A tryptophan flanked by an arginine marked the site studied on the photosynthetic reaction center cytochrome c subunit from Gemmatimonadota. The binder was a helical miniprotein of 91 residues. All structures and binding effects described here were computed, and none was measured.

Target sequence: MYHLKRLRAFLTSACLATLVSSLSLAEAVDAQGWFPEEFKNLTIVPTDIAPDTLQAMMNSMADGLGVRCTFCHVREGRRTDFASDENKHKKIARDMMRMTQKINDEFLTRPGGLKVECITCHRGMKEPYTLAQVLSKTLAKEGLDAMMAKYGELREEYYGRAAYDFGEQTLMLMATDLEIEAGLRVLRKNLEYYPESADTHVQLGNLLLQSGDREGGIAALEEAVKLDPRNRWARGQLRRAREGDTTQDEE

Starting binder sequence: MSDDDDFRSAEAFLDRLRATAEDILASGDDDRAERLYDRFDAFLSRLRSRERRLRRRPRSGSSLSLASRYKRLYRRAYNAMFRFLLRYRLF

Predicted starting complex, target first:
């Protein structure tokens, strides 16, 4: 008795879901597909394109940008109006498709060679900034604390997705453009993720020496040499720091 | 020669080192990269020595001001070399 009631309720719920789907204005959408069989307002692709081909193209673009259909297409209640041009992102997407076609057709012409897709540049993101570009913009607009918080936020969301380069060099390169105190903070953040980066320890050591922290600078350079004994740069920096220290004491 | 002329010569030398670094990054010549390393290293040592001499025997406030200019030039040169090493992967 209980199992029969559960089965009837389950079947009733499935019927309601099907009925809601069948009330769609498209009438071309079935239970397994939401994609229209009739296409309106096609501008970039051939008007006789196969529906499965068009859907695969649209899904590839959405995946490449990390968005849903409604990023580019107008939503009216439960329905998406694929034909409407009201959404500004749809117009931008058409321009990006024209650019992509031109690159592939006019510049990447080697048979069997490279072709670009949306994901090639966008990497699952709406705007395909590099990590360094995002961080530099945040620094300029909101300051160092905001930039460092942004780095942690982006790392938490995107690490391992090939969206951004979170390798040890990103923060090391950024630190070369910063004032000493800001650079020290950025390098210490980098060591939270890459404690065995000899290059980061070299950079930290030299920056500490420049700040007047002699003992801290030498200690960092010693750690760099320990981590990478074959690193000619690290050994040279350590030797220079020790020699300068000796000459300074003789004064 | 004036102290300003010497300093401007040092700045011009750094500009030449940076231009050489960009050329090597484009070409990928390991022998030139090693020689550039040696030139940068020698330059850094000279800048440090100049700053130290100016601080040990200050003749005026302008000597200490010039020492501070050499300290800042040292940082510029160091960062240029470090960026080159990271980008060329000479480590």
């Amino acid at each position: 008795m209980y199992h029969l009631k559960r089965l009837r309720a389950f079947l009733t719920s499935a019927c309601l879901a099907t009925l809601v789907s069948s009330l769609s204005l498209a009438e071309a959408v079935d239970a397994q597909g939401w994609f229209p069989e009739e296409f309106k307002n096609l501008t970039i692709v051939p008007t006789d394109i196969a529906p499965d081909t068009l859907q695969a193209m649209m899904n590839s673009m959405a995946d490449g940008l990390g968005v849903r259909c409604t990023f580019c297409h107008v939503r009216e209640g439960r329905r998406t109006d694929f034909a409407s041009d009201e959404n500004k992102h749809k117009k931008i997407a058409r321009d990006m498709m024209r650019m992509t076609q031109k690159i592939n057709d006019e510049f990447l012409t080697r048979p069997g060679g490279l072709k670009v897709e949306c994901i090639t540049c966008h990497r699952g993101m709406k705007e395909p900034y590099t990590l360094a570009q995002v961080l530099s913009k945040t620094l300029a607009k909101e300051g160092l604390d905001a930039m460092m918080a942004k780095y942690g936020e982006l790392r938490e969301e995107y690490y391992g997705r090939a969206a951004y380069d979170f390798g040890e060099q990103t923060l090391m390169l950024m630190a070369t453009d910063l004032e000493i105190e800001a650079g020290l903070r950025v390098l210490r953040k980098n060591l939270e993720y890459y404690p065995e980066s000899a290059d980061t320890h070299v950079q930290l050591g030299n920056l500490l020496l420049q700040s007047g922290d002699r003992e801290g600078g030498i200690a960092a350079l010693e750690e760099a040499v320990k981590l990478d004994p074959r690193n000619r740069w690290a050994r040279g920096q350590l030797r220079r720091a020790r020699e300068g220290d000796t000459t300074q004491d003789e004064e | 020669m004036s102290d300003d002329d010497d300093f401007r010569s040092a700045e011009a030398f750094l500009d030449r080192l940076r231009a050489t670094a960009e050329d090597i990054l484009a070409s990928g010549d390991d022998d030139r990269a090693e020689r550039l390393y040696d030139r940068f290293d020698a330059f850094l040592s000279r800048l440090r020595s100049r700053e130290r001499r100016l601080r040990r025997r200050p003749r005026s406030g302008s000597s200490l001001s010039l020492a501070s200019r050499y300290k800042r030039l040292y940082r510029r040169a160091y960062n240029a070399m470090f960026r080159f090493l990271l980008r060329y992967r000479l480590f």

In the starting model, that tryptophan, Trp233, met side chains from the binder's second and third helices. Helix 2 paired acidic residues with target Arg232 and Arg240, while helix 3 lay along the target stretch from Gln169 to Ile180. Each variant was made from, and compared with, the best design so far, called the incumbent.

## Variant 1: Arg75→Thr

The Arg75→Thr swap in helix 3 was predicted to impair binding. Arginine had hydrogen-bonded to the target's Leu178 backbone and Gln210 and rested against Ile180. Threonine was probably too short to do the same, although the variant could not be placed reliably on the target.

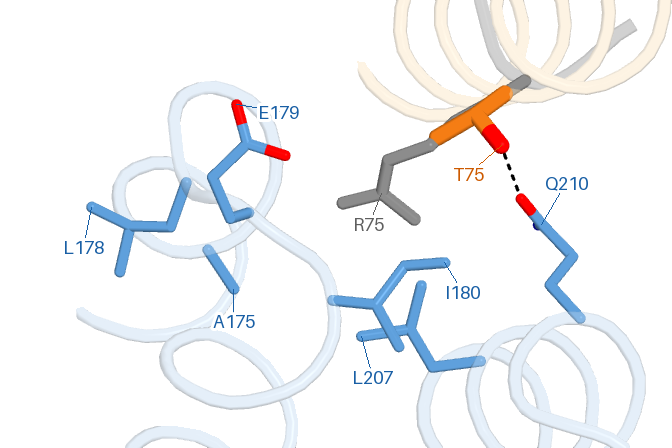
Arg75→Thr, with the old side chain in gray, the new one in orange, and target residues including Leu178, Ile180 and Gln210 in blue. Only one of the repeated predictions is pictured each time, with dashes for its possible hydrogen bonds; the text counts only contacts that most of the models share.

## Variant 2: Tyr78→Lys

With Tyr78→Lys, also in helix 3, predicted binding was weaker. The tyrosine had lain against target Asn206 and Trp233. No dependable bound structure emerged for the variant, but a flexible, charged chain may be a poor substitute for a broad ring here.

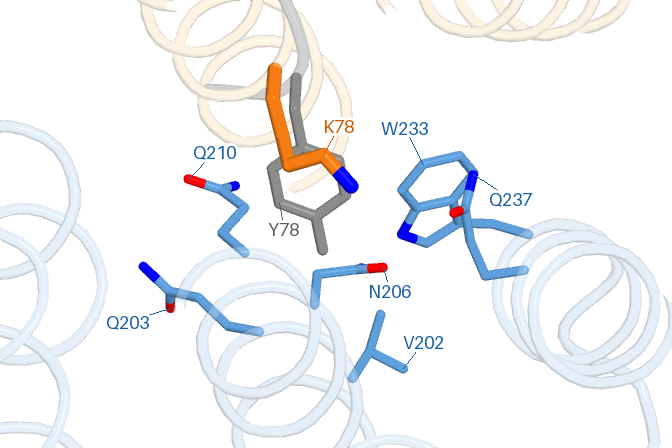
Tyr78→Lys, shown with target Gln203, Asn206 and Trp233.

## Variant 3: Tyr37→Met

Tyr37→Met in helix 2 made the modelled interaction stronger, and this variant became the incumbent. Tyrosine had touched target Arg232 and Trp233 and hydrogen-bonded to the Arg232 backbone; methionine kept only the Trp233 contact.

The binder also shifted. Its Tyr74 met target Gln210, Arg75 lost its hydrogen bond to that residue, and Tyr78 and Leu85 drew away from Trp233. The gain may have come from a pliable nonpolar chain fitting the indole ring, or from the new seating as a whole.

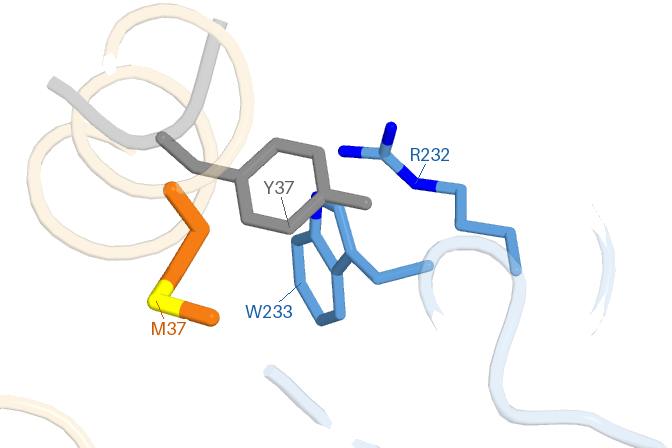
Tyr37→Met beside target Arg232 and Trp233.

## Variant 4: Glu34→Trp

The predicted effect of Glu34→Trp in helix 2 was negative. Glutamate had formed a salt bridge with target Arg232 and touched Trp233, whereas the new ring simply leaned on Arg232. Binder Met81 gained contact with Trp233, but the added packing apparently did not make up for what glutamate had supplied.

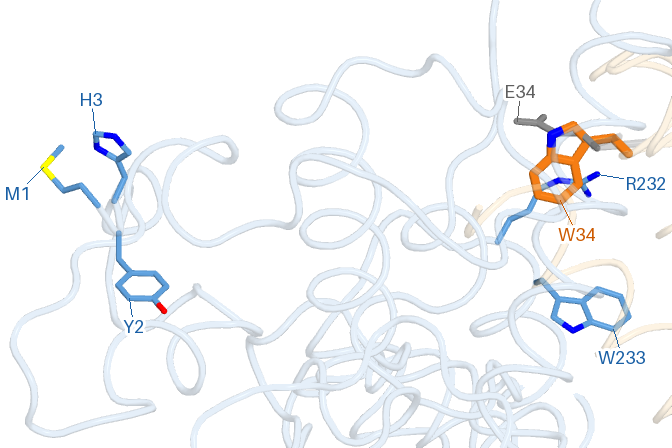
Glu34→Trp, with target residues including Arg232 and Trp233.

## Variant 5: Asp30→Gly

Asp30→Gly in helix 2 left predicted binding about the same, and the incumbent stood. Neither residue had a consistent target contact. A salt bridge between binder Arg52 and target Asp245 disappeared at no evident cost, suggesting that it contributed little.

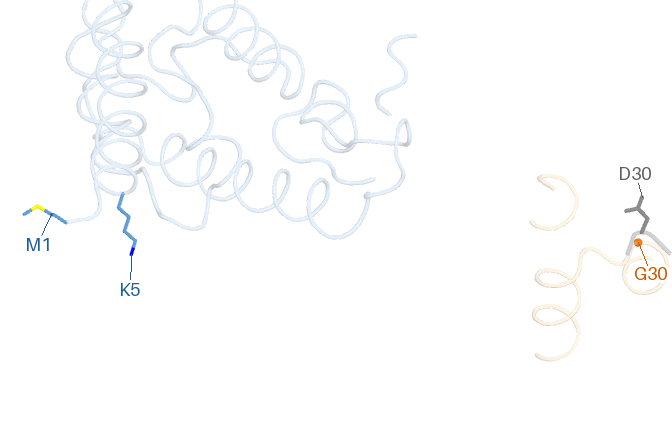
Asp30→Gly, shown with target Met1 and Lys5.

## Variant 6: Leu90→Thr

The modelled interaction got weaker with Leu90→Thr, in the binder's C-terminal loop. Leucine had nestled against target Gln169, which threonine only grazed. The smaller, more polar side chain probably offered too little surface for packing.

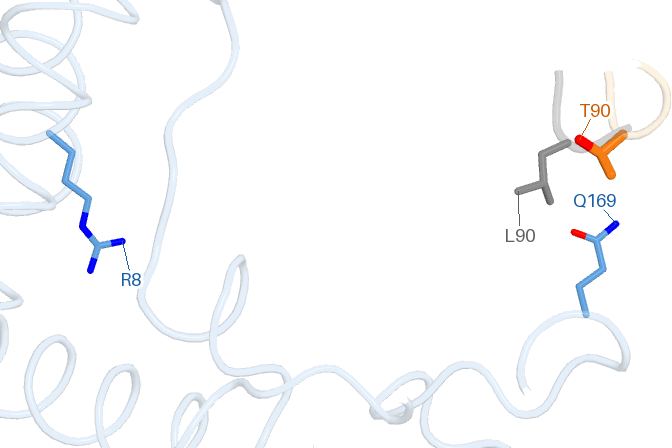
Leu90→Thr, shown with target Arg8 and Gln169.

## Variant 7: Leu86→Ala

Leu86→Ala in helix 3 weakened predicted binding. Leucine had covered target Gln169, Met172 and Leu173, while alanine scarcely reached Gln169. Binder Phe82 gained contact with target Leu173 and lost it with Asp199. Trimming leucine to a methyl group likely left this largely nonpolar patch underfilled.

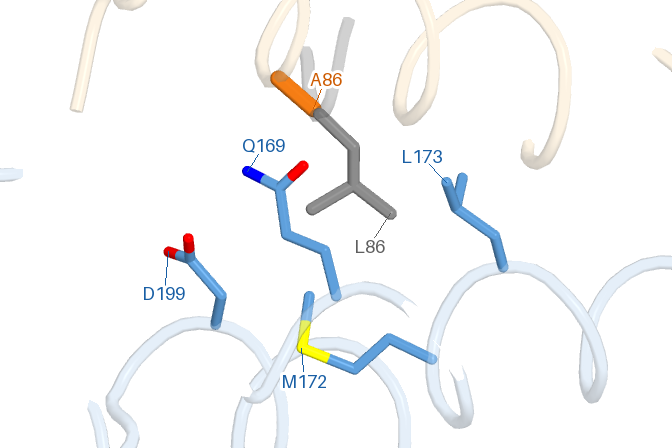
Leu86→Ala among target Gln169, Met172, Leu173 and Asp199.

## Variant 8: Asp30→Ser

The predicted effect of Asp30→Ser was essentially neutral, and the swap was not kept. Like aspartate and glycine, serine made no lasting contact with the target, consistent with this part of helix 2 lying outside the interface.

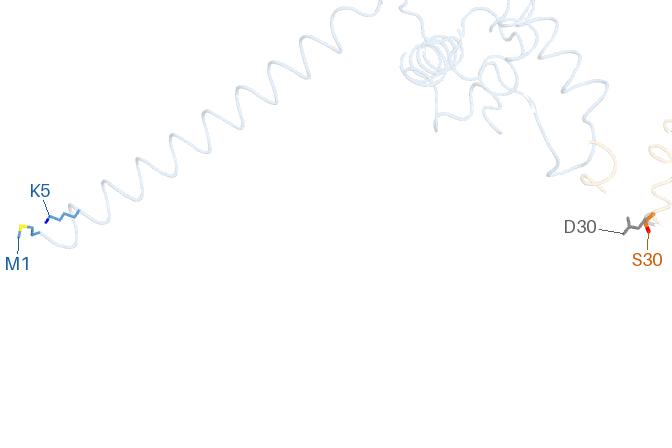
Asp30→Ser, shown with target Met1 and Lys5.

## Variant 9: Tyr78→Arg

Predicted binding was far weaker after Tyr78→Arg in helix 3. In the incumbent, the ring sat against target Asn206; with arginine, the binder's placement was too uncertain to assign contacts. Together with the lysine result, this suggested that the position suits a neutral aromatic ring better than a long, positively charged chain.

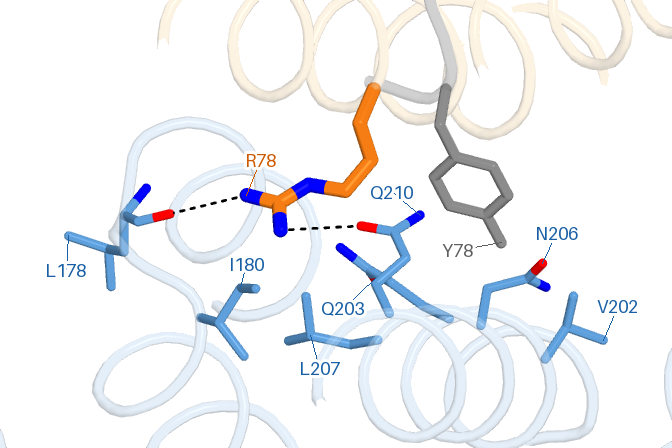
Tyr78→Arg, with target residues including Gln203, Asn206 and Leu207.

## Variant 10: Asp38→Met

Asp38→Met in helix 2 was predicted to impair binding. Aspartate had held two neighboring target residues, Arg232 by a salt bridge and Trp233 by a hydrogen bond. Methionine found no stable partner, and binder Phe82 lost contact with target Asp199. The missing carboxylate was the likeliest cause.

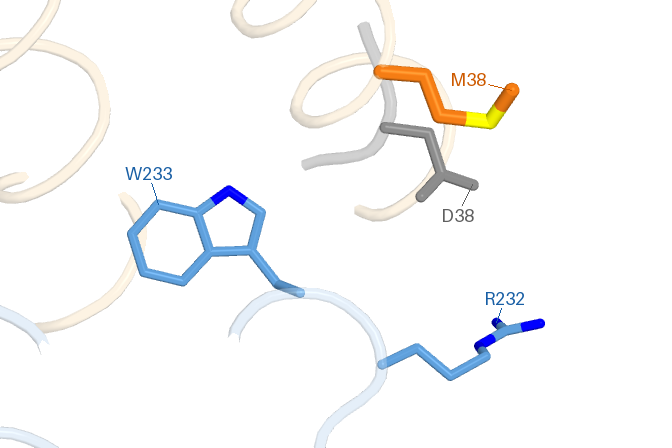
Asp38→Met beside target Arg232 and Trp233.

## Variant 11: Arg89→Lys

Arg89→Lys in the C-terminal loop was predicted to improve binding, and it joined Met37 in the incumbent. Arginine had formed a salt bridge with target Asp199, whereas lysine kept the positive charge but only brushed Gln169. These contacts did not explain the gain.

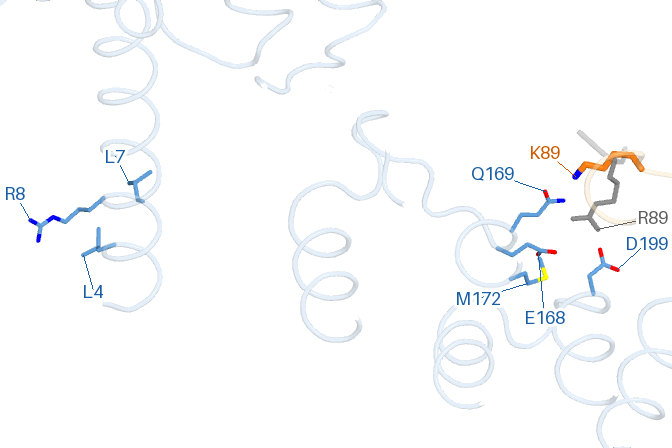
Arg89→Lys, with target residues including Glu168, Gln169 and Asp199.

## Variant 12: Leu85→Phe

With Leu85→Phe in helix 3, the modelled interaction got stronger, and the swap was carried forward. Leucine had made only glancing contact with target Asn231. Phenylalanine settled against both Asn231 and Trp233, and binder Phe82 gained contact with target Val202. The larger ring plausibly filled space beside the tryptophan that leucine could not reach.

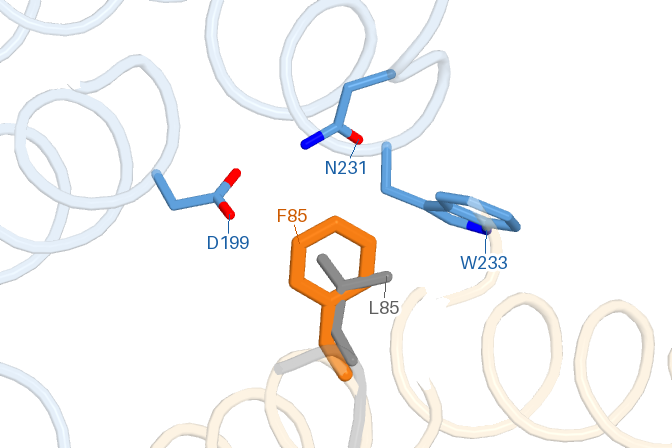
Leu85→Phe among target Asp199, Asn231 and Trp233.

## Variant 13: Leu90→Met

The loop swap Leu90→Met had a negative predicted effect. In this incumbent, leucine lay against target Trp233, but methionine lay against Gln169. Binder Phe85 left Trp233 for Asp199, with which Lys89 formed a salt bridge. Hydrogen bonds from binder Arg83 to the Leu173 backbone and from the Leu86 backbone to Gln169 were lost. Since threonine had also fared worse, leucine's branched, nonpolar shape may help seat this end of the binder.

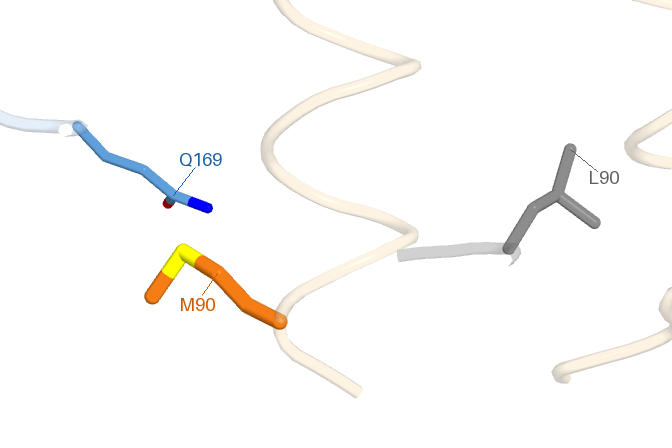
Leu90→Met near target Gln169, with the old binder laid onto the new pose.

## Variant 14: Ser45→Asp

Ser45→Asp in helix 2 made predicted binding much weaker. Serine had hardly met target Arg240, while aspartate pressed against it and formed a salt bridge. Elsewhere, binder Arg83 lost its packing against target Leu173 and its hydrogen bond to that residue's backbone. The new pairing may have disturbed the fit of helix 3, though the contacts did not clearly account for so large a drop.

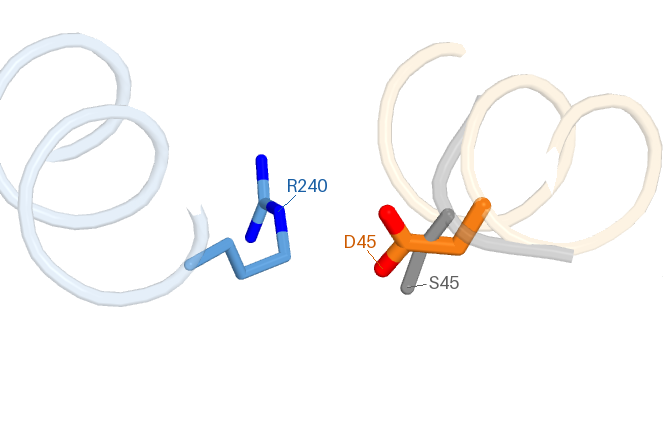
Ser45→Asp beside target Arg240.

## Variant 15: Glu34→Asp

Glu34→Asp in helix 2 was predicted to impair binding severely. Aspartate, one methylene shorter, kept the salt bridge to target Arg232 but no longer touched Trp233. Binder Asp38 lost its bonds to both residues, and Arg75 lost contact with target Gln210. New contacts from binder Tyr78 and Met81 to Trp233, and a salt bridge from Lys89 to Asp199, did not compensate. Charge alone thus seemed insufficient, and glutamate's reach may let both acids engage the target together.

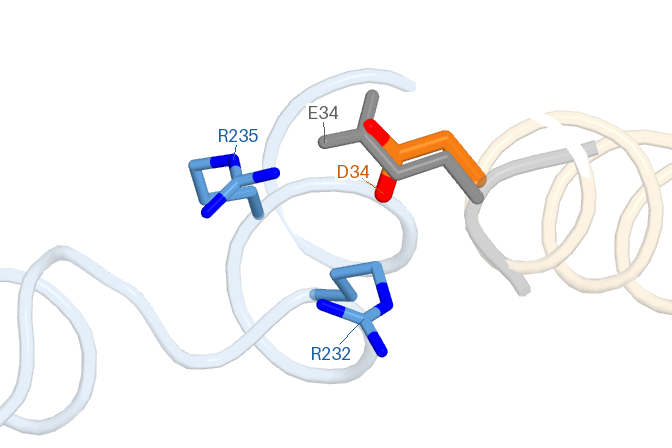
Glu34→Asp near target Arg232 and Arg235, with the old binder laid onto the new pose.

## Final design

The best design was variant 12, which carried Tyr37→Met, Arg89→Lys and Leu85→Phe. Its predicted binding was far stronger than that of the starting binder, and its interface was modelled with confidence.

Final binder sequence: MSDDDDFRSAEAFLDRLRATAEDILASGDDDRAERLMDRFDAFLSRLRSRERRLRRRPRSGSSLSLASRYKRLYRRAYNAMFRFFLRYKLF

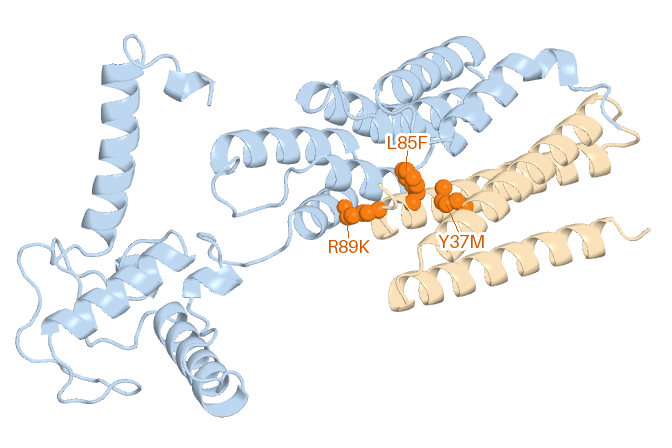
The final complex, with the target in pale blue, the binder in pale orange, and the changed side chains Met37, Phe85 and Lys89 as orange spheres.

## What the predictions favored

The predictions favored nonpolar side chains around target Trp233, with methionine at binder position 37, phenylalanine at 85 and leucine at 90. Beside them, target Arg232 was best served by two acids, glutamate at 34 and aspartate at 38.

Along helix 3, the models preferred a long, hydrogen-bonding arginine at 75, an aromatic ring at 78 against target Asn206, and a bulky leucine at 86 over target Met172 and Leu173. Binder Asp41, Asn79, Phe82, Arg83 and Phe91 also contacted the target in both the starting and final models, but were never varied. Lysine was preferred to arginine at 89, and position 30 tolerated both small replacements.

The predictions argued against shrinking the side chains at 34, 75, 86 or 90, replacing the acids at 34 or 38 with nonpolar residues, and placing a positive charge at 78. They also argued against aspartate at 45, where an extra salt bridge came with much weaker modelled binding.